Engineer: The target is a STAS/SEC14 domain-containing protein from Anaerolineae, possibly just one domain of it. The binder is a nanobody, numbered sequentially along its chain.

Target: MSTVVTILKNDAATLMYHPDTKIVHHVFHKGAHGKQFHEVLDAGLEVLQEFQATKWLSDDRLAGTLLQEDRDWIFNDWFPRVVAEGWKYWAWVLPRQVDSIKNAQETAHMWRPYGLKVMYFSYPEPALLWLAKQD

Starting nanobody: EVQLVESGGGLVQAGGSLRLSCAASGFTISNAGAYWYRQAPGKEREWVAAIRRSGTTNYADSVKGRFTISRDNSKNTVYLQMNSLKPEDTAVYYCNVLRRVAGGRAEEYWGQGTQVTVSS

Predicted structure:
């Protein structure tokens, strides 16, 4: 059994760190916004910085639609900060919605300039395997 | 050799308080994230509280407002202050530490656990 450390857990989200593969890993259990949303992502940034990690798994299968303020914050404030700390590989397990791939493609202009290597997934297990193979 | 030793468990009546200690040796606790977990008989281990290296704390919803995690660097010890205890808090409590080592790697350590029993 591989080691996973739970960093933060509440009704909206669980944030984990995989020490052996250096993967920061969040799971949203439902939609989150404002302070709760920021707290999860900023805790993950702290972990990524502390252990010099480069890999992030976003499990958004049960995430809700972002409020405009949270969308603006994540792409204009959070993304640049995490990339500055060495983020390179993003495995995105997409929301379970009919148009999730189209929505991801429509938002790609907001994060593509940051130079991340991104892969989309339907389930977290292949995402973990893909991230484990990255340097 | 790195060791974590929990203490402070025992039998207490509902509504009472206990303070658990996790004494670290072989490294400095101020440079590490520390966590409390608990496991009741026949149940999965449950995350309870965290204090990150930064000092930021987080709590499981079931204990928020009743439990406080803290760190005393002069004693190289992490504490869990448990107030307003309920029979549902009965479990073995484990200290867990995630320590940064060379190259940005993480090492994880566990204590042996301390029993907390809350009677009605």

Where is the site?

Analyst: It centers on the target's strand from Val5 to Asn10 and the helix carrying Glu39, Ala43, Glu46, Glu50 and Phe51. Structures and outcomes here are computed predictions, with no lab measurement behind them.

Engineer: The first trial is Leu98→Trp + Gly104→Ile, in the binder's CDR3. Leu98 rests against target Val5 and Phe51, and Gly104's backbone hydrogen-bonds to target Gln52. Does this compromise predicted binding?

Analyst: Yes, severely. No reliable pose emerges. Either larger side chain might crowd the interface.

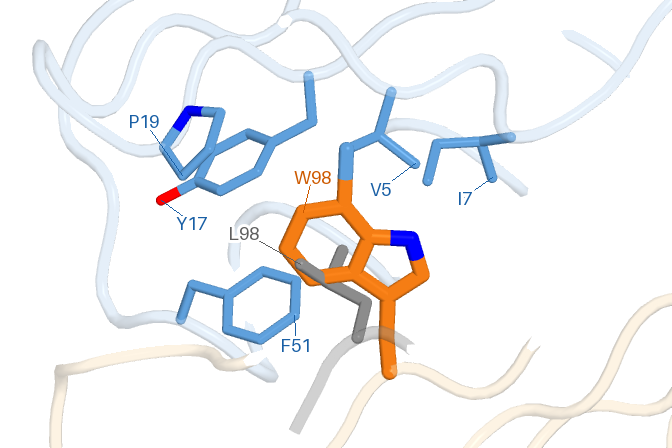
Leu98→Trp near target Val5, Ile7 and Phe51, with the old side chain gray, the new one orange and target residues blue. Dashes in these pictures mark polar contacts in a single prediction; the text goes by what most predictions agree on, which may be fewer bonds.

Engineer: In CDR2, Arg52 touches target Ala43 and forms a salt bridge with Glu46. Does Arg52→Val show enhanced predicted affinity?

Analyst: No, greatly diminished, and the placement becomes uncertain. Short, uncharged valine cannot form that bridge, which probably anchors the loop.

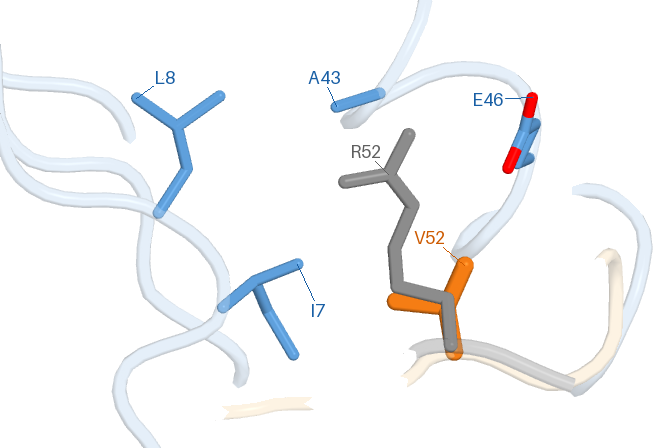
Arg52→Val near target Ala43 and Glu46.

Engineer: Take Asn58→Leu + Leu98→His. Asn58, in CDR2, touches target Leu8 and hydrogen-bonds to Glu39, while Leu98 meets target Val5 and Phe51. Is this a weaker or stronger partner?

Analyst: Much weaker, the predictions suggest, with no settled pose. Losing the hydrogen bond or putting polar histidine against a hydrophobic patch could each contribute.

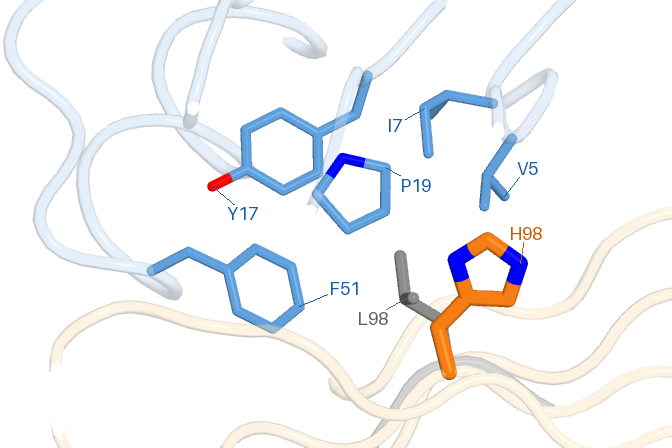
Leu98→His, overlaid on the earlier pose, near target Val5 and Phe51.

Engineer: CDR1's Tyr35 lies against target Val5 and Ile7, Gly104 bonds to target Gln52, and Arg105 grazes target Phe51. Is Tyr35→Phe + Gly104→Arg + Arg105→Trp predicted to bind more tightly?

Analyst: No, far less tightly. Without a dependable pose, the missing hydroxyl and the added loop bulk are both possible causes.

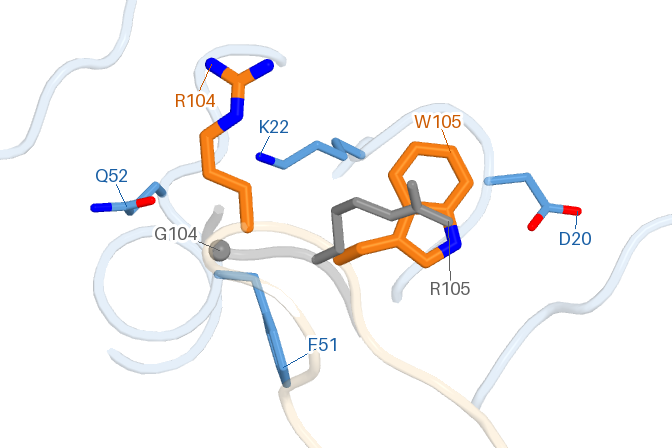
Gly104→Arg + Arg105→Trp, overlaid on the earlier pose, near target Lys22, Phe51 and Gln52.

Engineer: Binder Ala50 only brushes target Ile7, as Arg99 and Arg105 do target Phe51. Is predicted binding gained or reduced with Ala50→Ile + Arg99→Trp + Arg105→Tyr?

Analyst: Sharply reduced. The complex is too uncertain for contacts to explain why.

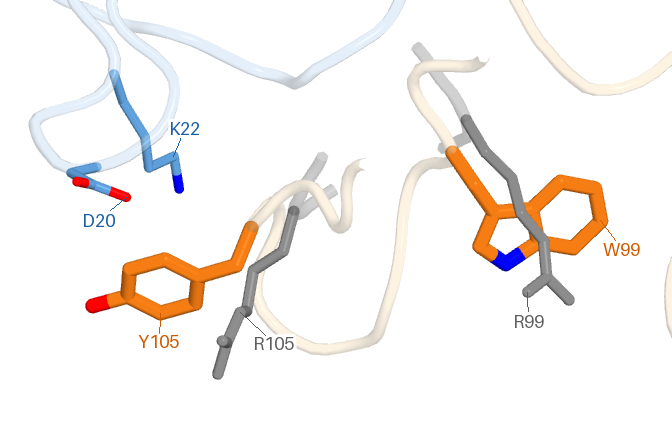
Arg99→Trp + Arg105→Tyr near target Asp20 and Lys22.

Engineer: Binder Ala34 and Thr56 have no lasting target contact, while Asn58 meets target Leu8 and Glu39. Does Ala34→Val + Thr56→Lys + Asn58→Phe compromise predicted binding?

Analyst: No, it's an improvement, and all three mutations carry forward. Phe58 keeps the Leu8 contact without the hydrogen bond, Val34 and Lys56 make no steady contact, and Arg52 gains a salt bridge to target Glu50. The ring or the bridge may help, but this trial cannot assign credit.

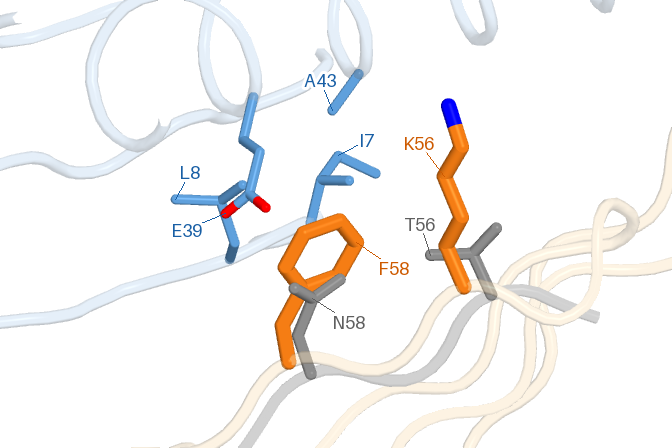
Thr56→Lys + Asn58→Phe near target Leu8, Glu39 and Ala43.

Engineer: Does Leu98→Tyr alone, replacing the leucine against target Val5 and Phe51, enhance predicted affinity over the best design so far?

Analyst: No, it is heavily diminished, with no trustworthy pose. Tryptophan, histidine and tyrosine variants all fare poorly, suggesting this spot suits a compact aliphatic side chain better than a ring.

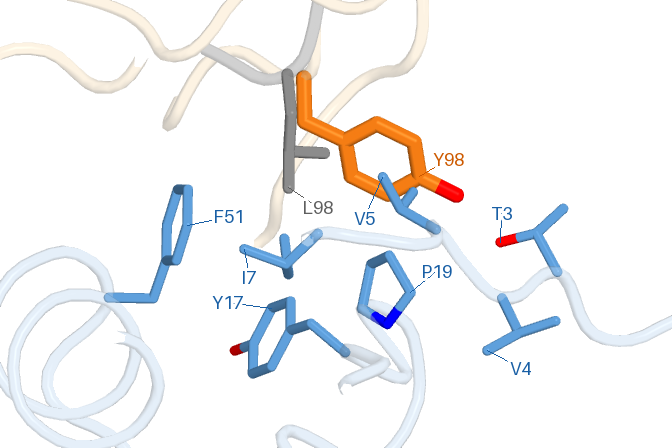
Leu98→Tyr, overlaid on the earlier pose, near target Val5, Tyr17 and Phe51.

Engineer: Phe58 sits on target Leu8, and Gly104 now skims target Lys22, Phe51 and Gln52. Is Phe58→Leu + Gly104→Gln a weaker or stronger partner?

Analyst: Considerably weaker, as modelled. Yet Leu58 touches target Leu8 and Glu39, Gln104 meets Gln52, and Arg52 adds packing on Glu46. These contacts don't explain the drop; losing the ring or glycine's flexibility might.

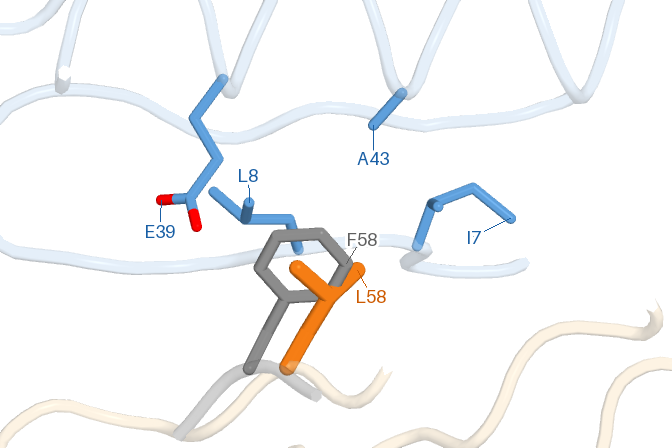
Phe58→Leu near target Leu8, Glu39 and Ala43.

Engineer: CDR3's Gly103 lightly touches target Lys22 and Gln52. Is Gly103→Pro expected to bind more tightly?

Analyst: No, less tightly in the prediction. Pro103 just grazes Gln52. Gly104 gains a backbone hydrogen bond to target Lys22 and Phe58 reaches Glu39, but Arg100 stops packing against Glu50. Proline may restrict the loop to a less suitable shape.

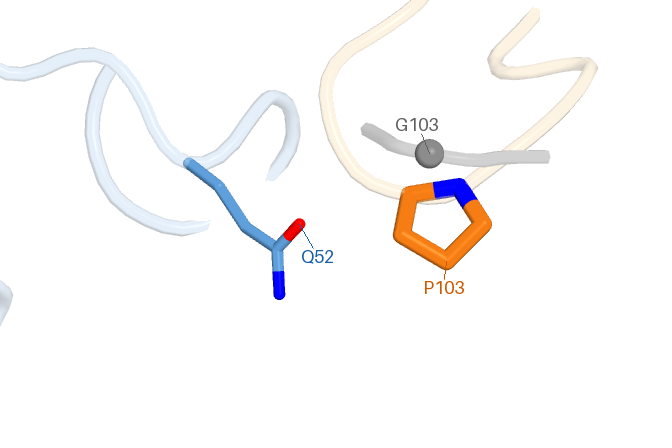
Gly103→Pro near target Gln52.

Engineer: CDR2's Arg53 leans on target Glu50. Is predicted binding gained or reduced with Arg53→Leu?

Analyst: Gained, making this the best design so far. Leu53 keeps that contact, Arg52 packs against target Glu46 and Phe58 reaches Ala43, though Arg100 loses its Glu50 packing. Arg53 had no salt bridge to lose, and a shorter side chain may let CDR2 settle better.

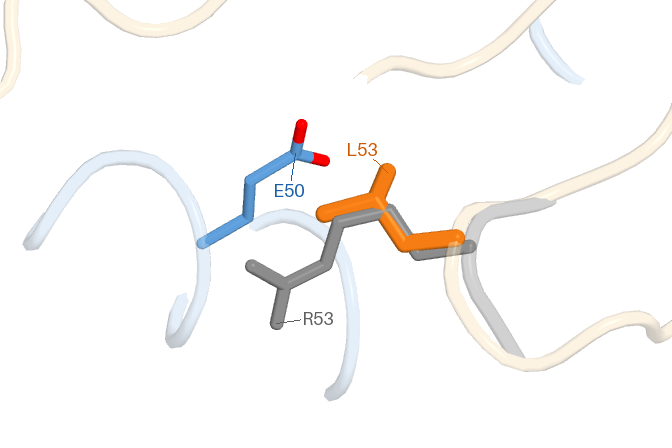
Arg53→Leu near target Glu50.

Engineer: Phe58 now covers target Leu8 and Ala43. Does the reversion Phe58→Asn compromise predicted binding?

Analyst: Yes, badly. Asn58 keeps Leu8 and recovers its hydrogen bond to target Glu39, and binder Tyr37 bonds to the Thr6 backbone. But Trp47 loses target Ile7, and Arg52 shifts toward Ile7 and Ala43, giving up its Glu46 packing and Glu50 bridge. This isolates phenylalanine's value, which may include positioning its neighbors.

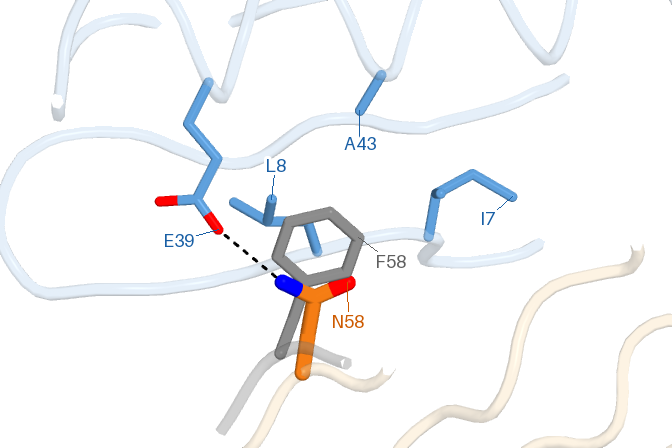
Phe58→Asn near target Ile7, Leu8, Glu39 and Ala43.

Engineer: Leu53 rests on target Glu50. Does Leu53→Ile show enhanced predicted affinity?

Analyst: No, comparable, so leucine stays. Isoleucine makes the same contact, and branching seems to matter little here.

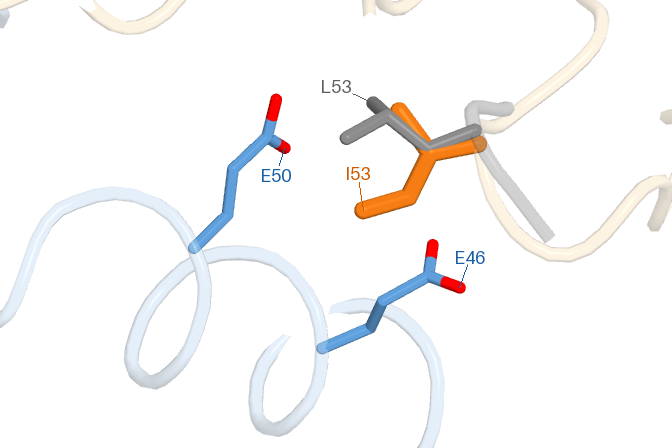
Leu53→Ile near target Glu46 and Glu50.

Engineer: Consider Leu53→Pro + Arg100→Ala. Leu53 touches target Glu50, while CDR3's Arg100 hydrogen-bonds to that residue's backbone and lies against Phe51. Is this a weaker or stronger partner?

Analyst: Stronger, it appears from the predictions, and both mutations carry forward. Pro53 only skims target Glu46 and Glu50, while Ala100 fits against Glu50 and Phe51 without the hydrogen bond. Proline might steady CDR2, or alanine might allow a closer fit; their effects aren't separated.

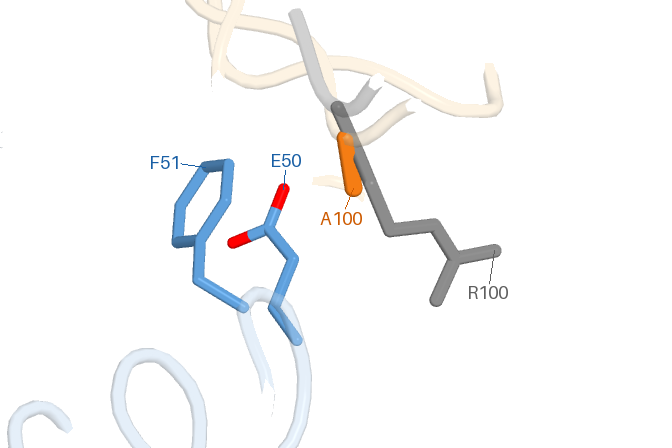
Arg100→Ala near target Glu50 and Phe51.

Engineer: In CDR3, Gly103 brushes target Lys22 and Gln52, and Ala106 contacts target Phe51. Is Gly103→Tyr + Ala106→Trp predicted to bind more tightly?

Analyst: No, less tightly. Trp106 keeps Phe51, packs against target Pro19 and hydrogen-bonds to its backbone. Tyr103 grazes Gln52, to which Gly104's backbone bonds again. The added contacts don't explain the decline, though the loop may need its glycine.

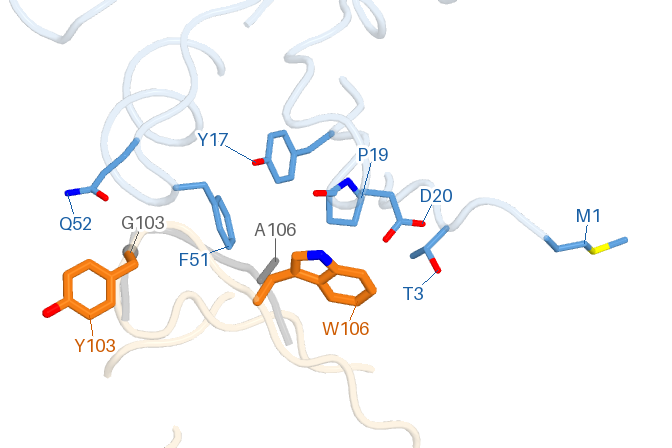
Gly103→Tyr + Ala106→Trp near target Pro19, Phe51 and Gln52.

Engineer: CDR1's Gly33 is in faint contact with target Glu50, and CDR3's Glu108 hydrogen-bonds to target Thr3. Is predicted binding gained or reduced with Gly33→Leu + Glu108→Asp?

Analyst: Greatly reduced, with no credible pose. Leucine might crowd the helix, or the shorter aspartate might fall short of Thr3.

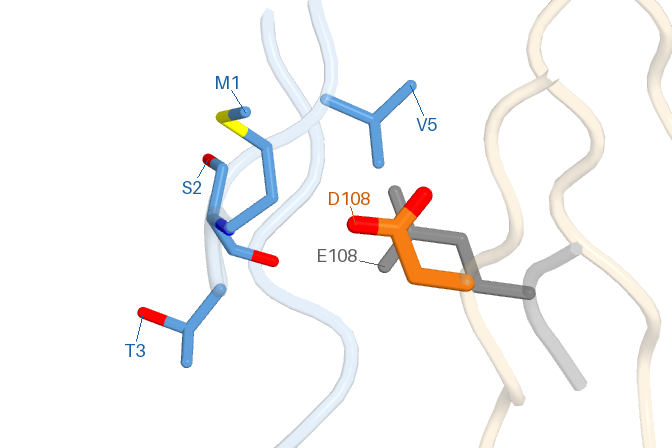
Glu108→Asp near target Met1, Thr3 and Val5.

Engineer: Which design is best overall?

Analyst: The one carrying Ala34→Val + Arg53→Pro + Thr56→Lys + Asn58→Phe + Arg100→Ala. Its modelled interface is confident, and its predicted binding is far better than the start's.

Final nanobody: EVQLVESGGGLVQAGGSLRLSCAASGFTISNAGVYWYRQAPGKEREWVAAIRPSGKTFYADSVKGRFTISRDNSKNTVYLQMNSLKPEDTAVYYCNVLRAVAGGRAEEYWGQGTQVTVSS

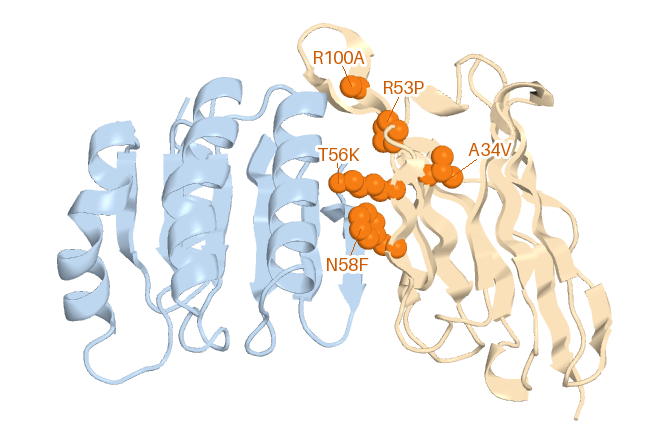
The final complex, with the target pale blue, the binder pale orange and side chains that differ from the start as orange spheres.

Engineer: What does this target want from a binder?

Analyst: The predictions favor Arg52 bridging target Glu46 and Glu50, aromatic Phe58 across target Leu8, Glu39 and Ala43, and aliphatic Leu98 against target Val5 and Phe51. Binder Tyr35, Tyr37 and Trp47 line the target strand, the latter two hydrogen-bonding to Thr6's backbone. Ser54 and Glu108 bond to target Glu46 and Thr3, although none of these five is tested alone.

The favored design has an uncharged residue at binder position 53 and small alanines at 100 and 106 beside target Phe51. The predictions argue against removing Arg52, shrinking Phe58, putting rings at 98 or replacing Gly103 and Gly104, though Gly104 only changes alongside other mutations.